The target is a DeoR family transcriptional regulator from Bacillaceae.

Target sequence: MLQEQRHHMIESFLKQQKAVKASELATLLDVSIDTIRRDFEVLEKNGIIKKVHGGAILKQKKILLLINFITIEKLKIWRKSKRLL

Starting nanobody, numbered sequentially rather than by an antibody scheme: QVQLQESGGGLVQAGGSLRLSCKASGITRSIDTMTWYRQAPGKERELVALIHPNYGPYTVDSVKGRFTISRDNVQNTVYLEMNNLKPEDTAVYYCNAKNIRRGLSYWGQGTQVTVSS

Co-folded model of the target and the binder:
């Protein structure tokens, strides 16, 4: 798997989840944990993610315009359902 | 142990369609991820599509719009719907099942897909 393709997959997964674990990604993508750690180094240097203990979260500002719209709509739905429960 | 059985491969003309199936049996309750890989002659094995409850269905860019992965949790079966097939899609397709929290991975034996021009 090319590094560029793998980075695209990691970004896609972070858009769907708040955080990812390095060990889970290594198993999911069939690569070594050191490969994922190197991917995180590159993605963090490019301002796309923030490394956290054992994983990463999404940080990219310019990508957030479209993602923020979708996220805000999901949060509105989630807040409504929480108040009814 | 988990056992995986692929089916649905074969010979098809370019532009045609195939549906691959992979049935999981054995101790399947711990499986969280089902994945399709492919390996063309002389090339490394590559991920094609995966399905996970939280990471959703995902297909790689080279097959996006043509291939669709889906899963039947009742029958423990994953499918790969392949449309508008091209000669470069020719490969052995492998089913893979994972528990990513525990680092477990299981492989099928593969099914041949051949796309003629």
């Amino acid at each position: 798997m090319l590094q560029e393709q793998r980075h695209h997959m990691i970004e896609s997964f972070l858009k769907q989840q708040k955080a990812v674990k390095a060990s889970e990604l290594a198993t999911l993508l069939d690569v070594s944990i050191d490969t994922i750690r190197r991917d995180f180094e590159v993605l963090e240097k490019n301002g796309i993610i923030k490394k956290v203990h054992g994983g990463a979260i999404l940080k990219q500002k310019k990508i957030l315009l479209l993602i923020n719209f979708i996220t805000i709509e999901k949060l509105k739905i989630w807040r409504k359902s929480k108040r009814l429960l | 142990q988990v056992q995986l059985q692929e089916s649905g491969g074969g010979l098809v003309q370019a532009g045609g369609s195939l549906r691959l199936s992979c049935k999981a049996s054995g101790i399947t309750r711990s499986i969280d991820t089902m994945t399709w890989y492919r390996q063309a002659p002389g090339k490394e094995r590559e991920l094609v599509a995966l399905i996970h409850p939280n990471y959703g269905p995902y297909t790689v860019d080279s097959v996006k719009g043509r291939f669709t992965i889906s899963r039947d949790n009742v029958q423990n079966t994953v499918y790969l719907e392949m449309n508008n097939l091209k000669p470069e899609d020719t490969a052995v397709y492998y089913c893979n099942a994972k528990n990513i929290r525990r680092g477990l991975s299981y492989w099928g034996q593969g099914t041949q897909v051949t796309v003629s021009s």

Every structure and every effect on binding described here comes from a prediction model, not from measurement.

The first mutant of the nanobody is Y55F/K98R/I100L. In the starting design, which serves as the baseline, Tyr55 of CDR2 packs against the target's Phe13, Gln17, Val20 and Leu28. In CDR3, Lys98 and Ile100 both lie against target Thr27 and Leu28, and Ile100 also reaches Glu24. The mutant is far less likely to bind, by the model, and finds no reliable pose. Each swap is conservative, but removing a hydroxyl while reshaping two neighboring side chains may be more than the fit allows.

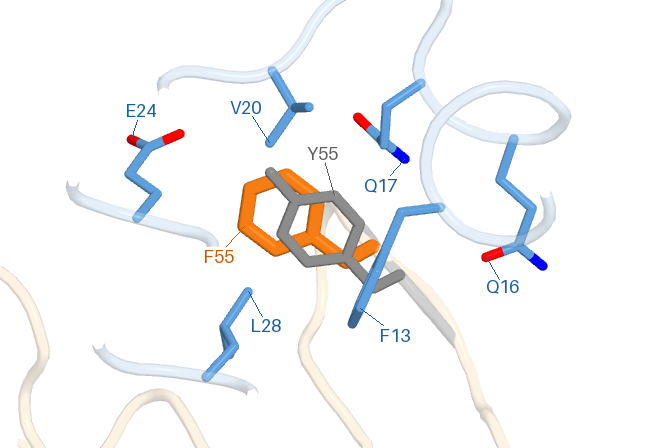
Y55F among target Phe13, Gln17, Val20, Glu24 and Leu28, with the old side chain gray, the new one orange and target residues blue. Dashes in these pictures mark polar contacts in a single prediction; the text follows the consensus of the predictions, so the two can differ.

Y58E/I100M/L104Y alters Tyr58, which rests on the target's helical Met9 and Phe13, along with Ile100 and Leu104, a CDR3 residue that grazes target Thr27. The predicted effect is strongly negative, and the model cannot place the binder with confidence. A carboxylate facing two nonpolar side chains is a plausible cause, though the CDR3 swaps may contribute.

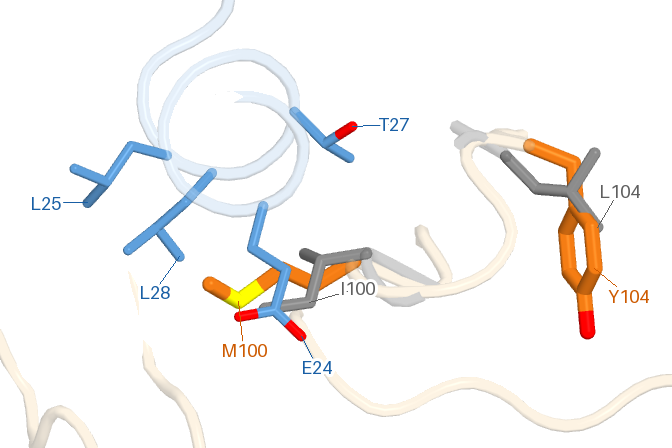
I100M and L104Y near target Glu24, Leu25, Thr27 and Leu28.

In M34S/L50I, the binder's Met34 (CDR1) has no lasting contact with the target, while Leu50 (CDR2) sits against target Leu28. This is a much poorer predicted binder, with no dependable pose. Position 34 usually faces a nanobody's core, so a small serine might alter the support under the loops, but the contacts offer no explanation.

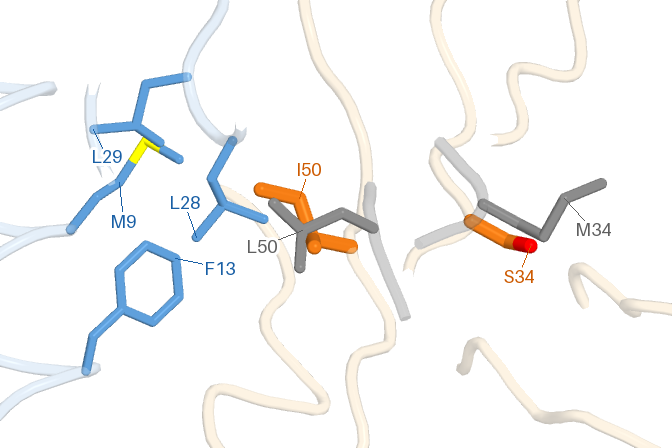
L50I and M34S, shown with target Met9, Phe13, Leu28 and Leu29.

G56R/Y58F/I100T changes Gly56, which only brushes target Gln16, together with Tyr58 on the Met9 and Phe13 patch and Ile100 on the helix bearing Leu28. The mutant is predicted to bind more tightly and becomes the baseline. Phe58 keeps the tyrosine's partners and adds target Ser12 and Gln16, Arg56 makes a backbone hydrogen bond with Gln17, and Thr100 retains only Thr27. Elsewhere in CDR2, His52 meets target Leu28, Asn54 gives up packing on Gln17 and hydrogen-bonds to Glu24, and Tyr55 bonds to the backbone of Lys21. The loop seems better seated as a whole, although no single swap can be credited.

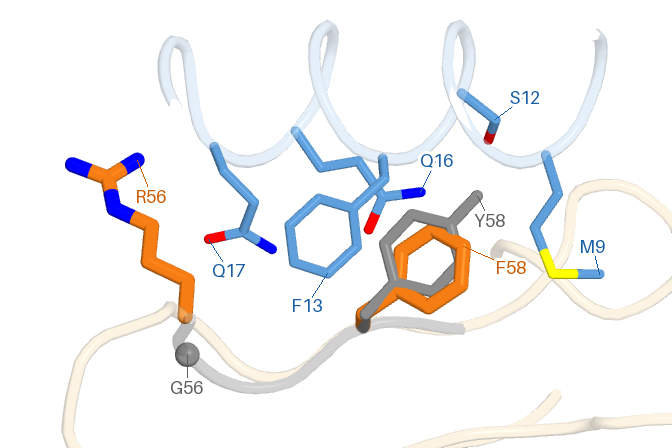
Y58F and G56R beside target Met9, Ser12, Phe13, Gln16 and Gln17, with the old binder laid onto the new pose.

Next comes D32N/H52F/R102T. Of these binder residues only His52 steadily touches the target, at Leu28. Binding is predicted to be much weaker. Phe52 contacts target Glu24 as well as Leu28, but the binder's Thr33 and Tyr55 lose Leu28, and Asn54 loses its bond to Glu24. The larger ring may crowd out its neighbors.

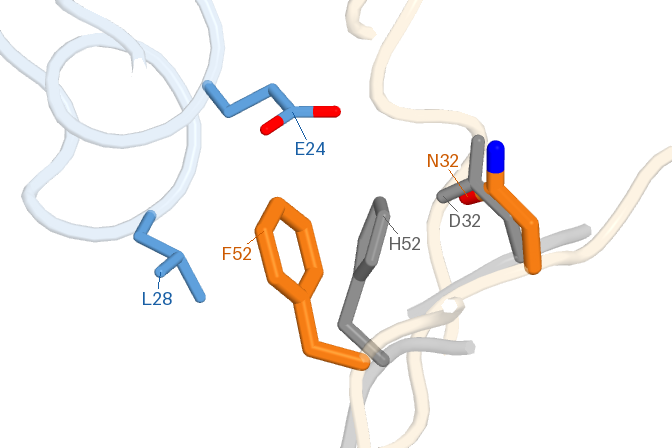
H52F and D32N, shown with target Glu24 and Leu28.

L50Q/F58P/T59F replaces three CDR2 residues: Leu50 on target Leu28, Phe58 on the helix around Phe13, and Thr59, which has a backbone hydrogen bond with Gln16. The result is a poorer predicted binder in a shifted pose. Gln50 bonds to the backbone of target Leu28, Pro58 reaches His8 but leaves Phe13 and Gln16, and Phe59 makes no lasting contact. The framework gains contacts with target Met1 and Asp30, while the bonds from Asn54 to Glu24 and from Tyr55 to Lys21 disappear. The new contacts apparently do not repay the unseating of CDR2.

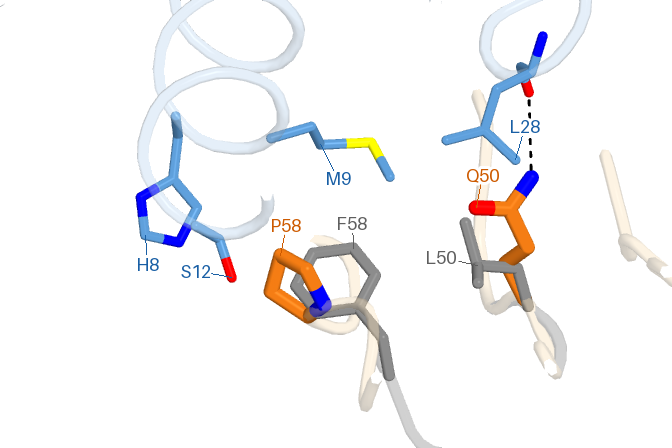
F58P and L50Q near target His8, Met9, Ser12 and Leu28, with the old binder laid onto the new pose.

T33E/L50V/F58I involves Thr33 and Leu50, both against target Leu28, and again Phe58. By the model, binding becomes far less likely, and no convincing pose emerges. A charge beside the target's leucine and smaller side chains at both nonpolar contacts could each be responsible.

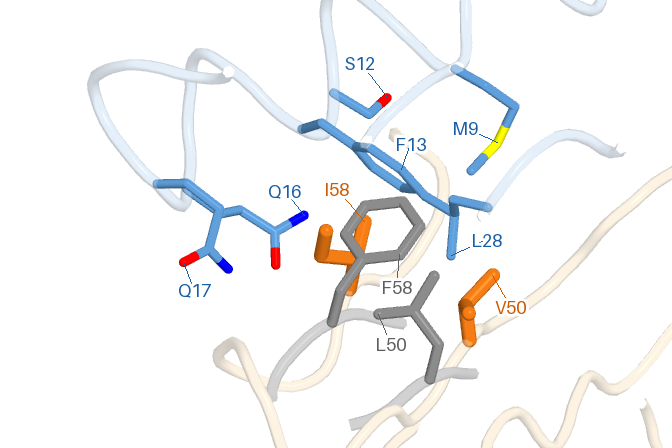
F58I and L50V with target Met9, Ser12, Phe13, Gln16, Gln17 and Leu28.

H52F/N54G/N99D combines swaps at His52, on target Leu28, at Asn54, bonded to target Glu24, and at Asn99, which has no steady partner. The predicted effect is negative. Gly54 has no side chain to bond with, and Asp99 stays out of contact. Phe52 again touches Glu24 and Leu28 while the binder's Thr33 and Tyr55 lose Leu28. Seeing this in both H52F mutants strengthens the case for crowding.

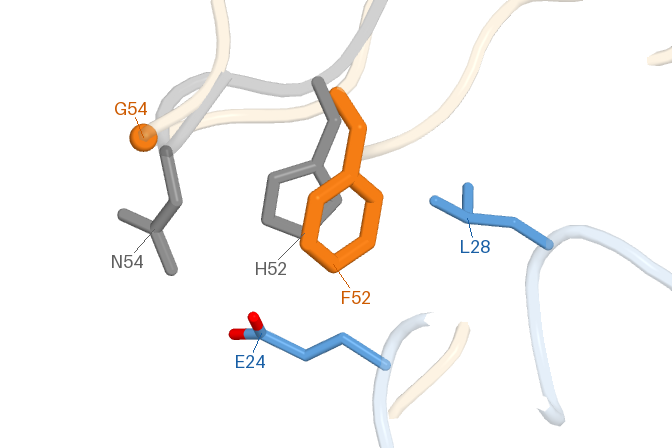
H52F and N54G next to target Glu24 and Leu28.

In R56K/K98G, Arg56 has a backbone hydrogen bond with target Gln17, and Lys98 by now only skims Thr27 and Leu28. The mutant is predicted to bind far more weakly. Lys56 preserves the hydrogen bond, and Gly98 has no lasting contact. So small a change at the interface does not account for so large a drop.

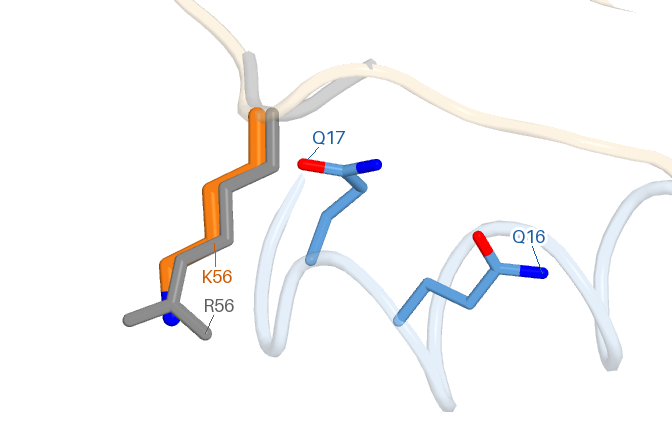
R56K alongside target Gln16 and Gln17.

Y55W/P57M/F58L falls entirely within CDR2. Tyr55 nestles among target Phe13, Gln17, Val20, Glu24 and Leu28, hydrogen-bonding to Glu24 and the Lys21 backbone. Pro57 grazes Gln16 and Gln17, and Phe58 covers the helix around Phe13. This mutant is a far poorer predicted binder and has no trustworthy pose. Tryptophan is bulkier than tyrosine and lacks its hydroxyl, and removing the proline may loosen the loop.

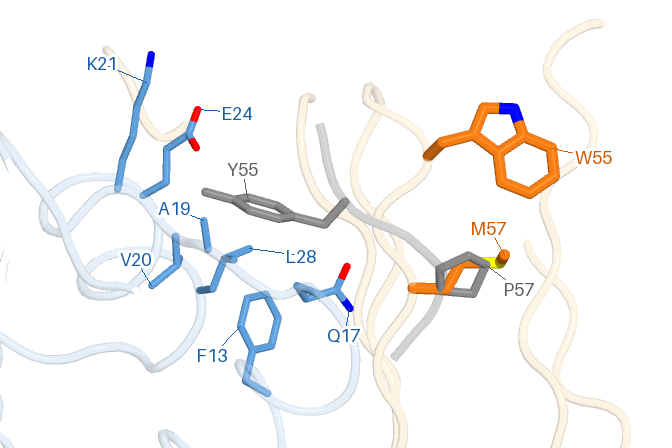
Y55W and P57M with target Phe13, Gln17, Val20, Lys21, Glu24 and Leu28, the mutant laid onto the baseline's pose.

T33G/L50I/K98G changes three binder residues around target Leu28: Thr33 and Leu50 pack against it, and Lys98 touches it lightly. The mutant is more likely to bind, by the model, and is the new baseline. Ile50 spans target Phe13 and Leu28, while the glycines make only glancing contact. The binder's Thr35 now hydrogen-bonds to the backbone of Leu28, and its Tyr37 to the backbones of Leu28 and Leu29, although contacts with target Gln16 and His8 are lost. Trimming two side chains may let the end of this helix approach the nanobody's sheet. L50I and K98G each appeared in an earlier losing mutant, so their worth seems to depend on context.

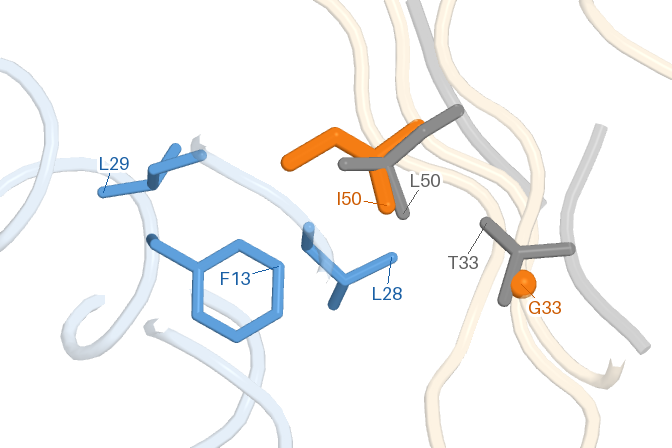
L50I and T33G near target Phe13, Leu28 and Leu29.

G33F/Y55I/N96D replaces Gly33, just touching target Leu28, Tyr55 in its pocket, and Asn96, which skims target Thr27, Leu28 and Asp30. The predicted effect is large and negative, with no settled pose. Isoleucine cannot make the tyrosine's hydrogen bonds, phenylalanine may obstruct the helix, and Asp96 could repel the target's Asp30.

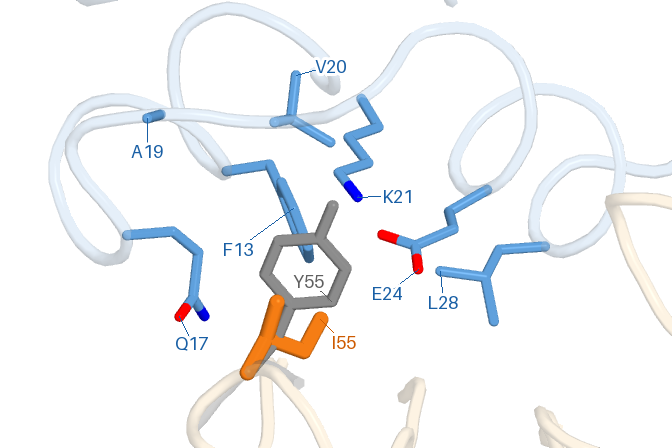
Y55I among target Phe13, Gln17, Val20, Lys21, Glu24 and Leu28, the mutant laid onto the baseline's pose.

I50L/H52L restores the original leucine at position 50, where isoleucine bridges target Phe13 and Leu28, and replaces His52, which lies on Glu24 and Leu28. The model predicts much weaker binding. Leu50 keeps only Phe13, while Leu52 keeps both partners. The binder's Thr35 and Thr100 now pack against Leu28 and its Asp61 bonds to Ser12, but the hydrogen bonds from Thr35 to Leu28, Asn54 to Glu24 and Tyr55 to Lys21 are gone. Precise shape probably matters more here than added hydrophobicity.

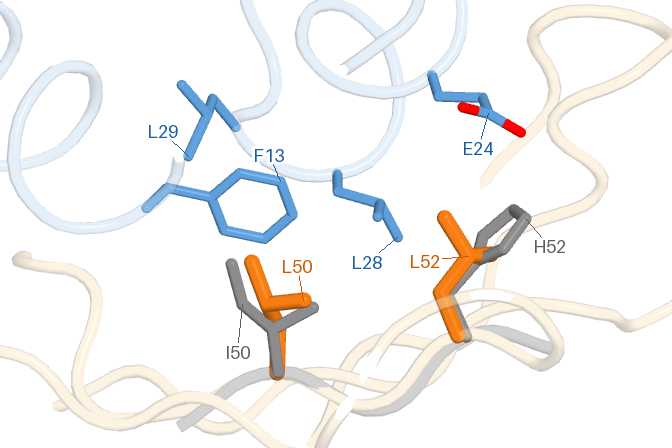
I50L and H52L with target Phe13, Glu24, Leu28 and Leu29.

I50V/Y55L/P57T alters the bridging Ile50, the pocket-filling Tyr55, and Pro57, which now has a backbone hydrogen bond with target Gln16. Binding is far less likely, by the model, which settles on no clear pose. Valine may be too short to span the gap, and leucine offers neither the tyrosine's ring nor its hydroxyl.

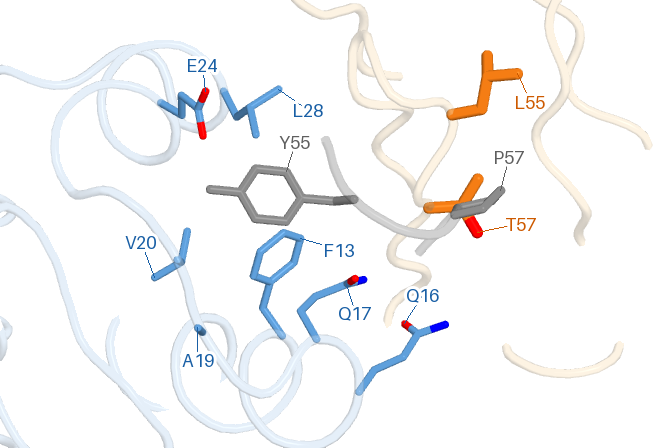
Y55L and P57T near target Phe13, Gln16, Gln17, Val20, Glu24 and Leu28, the mutant laid onto the baseline's pose.

S30D/M34S lies in CDR1, where Ser30 has no steady contact and Met34 only brushes target Leu28. The mutant is a better predicted binder and takes over as the baseline. The contacts are essentially unchanged and do not explain the gain. An indirect effect on the loop is possible, and since M34S was also part of an earlier losing mutant, it cannot be called favorable in general.

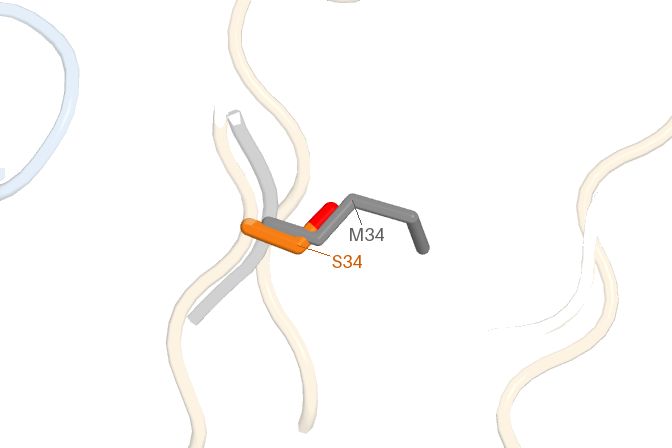
M34S, with no target residue close enough to be drawn.

T35L/H52K/Y55N replaces Thr35, bonded to the backbone of target Leu28, His52, lying on Glu24 and Leu28, and Tyr55, bonded to Glu24 and the Lys21 backbone. It is predicted to bind much more weakly, and the model finds no firm pose. Leucine has no hydroxyl to offer the backbone, and asparagine is probably too short to fill the pocket. Any attraction between Lys52 and the target's Glu24 seems not to compensate.

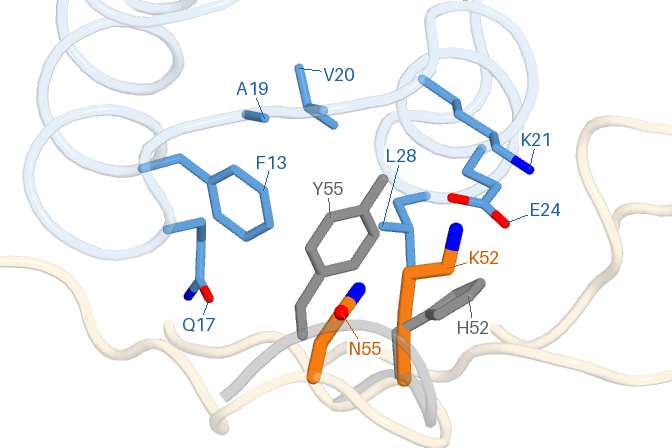
Y55N and H52K with target Phe13, Gln17, Val20, Lys21, Glu24 and Leu28, the mutant laid onto the baseline's pose.

The best design overall is therefore S30D/T33G/M34S/L50I/G56R/Y58F/K98G/I100T, a far better predicted binder than the starting nanobody, with a confidently modelled interface.

Final sequence: QVQLQESGGGLVQAGGSLRLSCKASGITRDIDGSTWYRQAPGKERELVAIIHPNYRPFTVDSVKGRFTISRDNVQNTVYLEMNNLKPEDTAVYYCNAGNTRRGLSYWGQGTQVTVSS

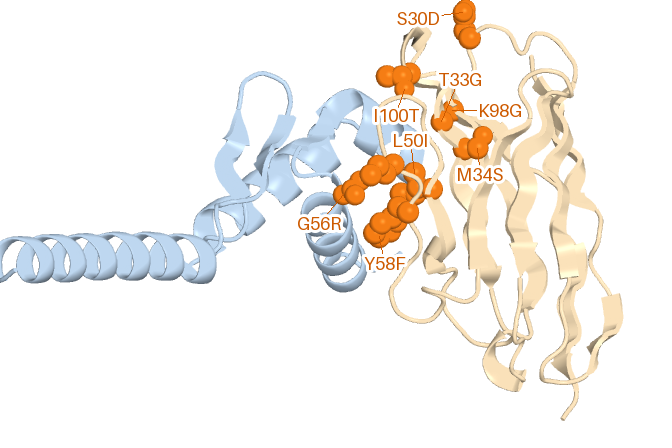
The final complex, with the target pale blue, the binder pale orange and side chains that differ from the start as orange spheres.

For this target, the predictions favor a binder that covers the nonpolar surface of Met9, Phe13, Val20 and Leu28 and hydrogen-bonds around its edge. CDR2 does most of this. The favored side chains are a branched isoleucine at 50 between target Phe13 and Leu28, a histidine at 52 against Glu24 and Leu28, an asparagine at 54 to bond with Glu24, and a phenylalanine at 58 over Met9, Ser12 and Phe13. Tyrosine at 55 both packs and bonds, and every mutant lacking it loses its pose, though each also carries other swaps. Arg56 and Pro57 add backbone hydrogen bonds with target Gln17 and Gln16.

Outside CDR2, the predictions favor hydroxyls at binder positions 35 and 37 for the backbone of target Leu28 and Leu29, with glycines at 33 and 98 that appear to leave room. The binder's Leu47 covers target Met1 and Met9, its Thr100 bonds to Thr27, and its Ser105 and Trp107 bond to the target's Asp30. The changes to avoid, judging from combined swaps, are replacing Tyr55 or His52, putting a nonaromatic residue at 58, shrinking position 50 to valine, and adding bulk or charge at 33.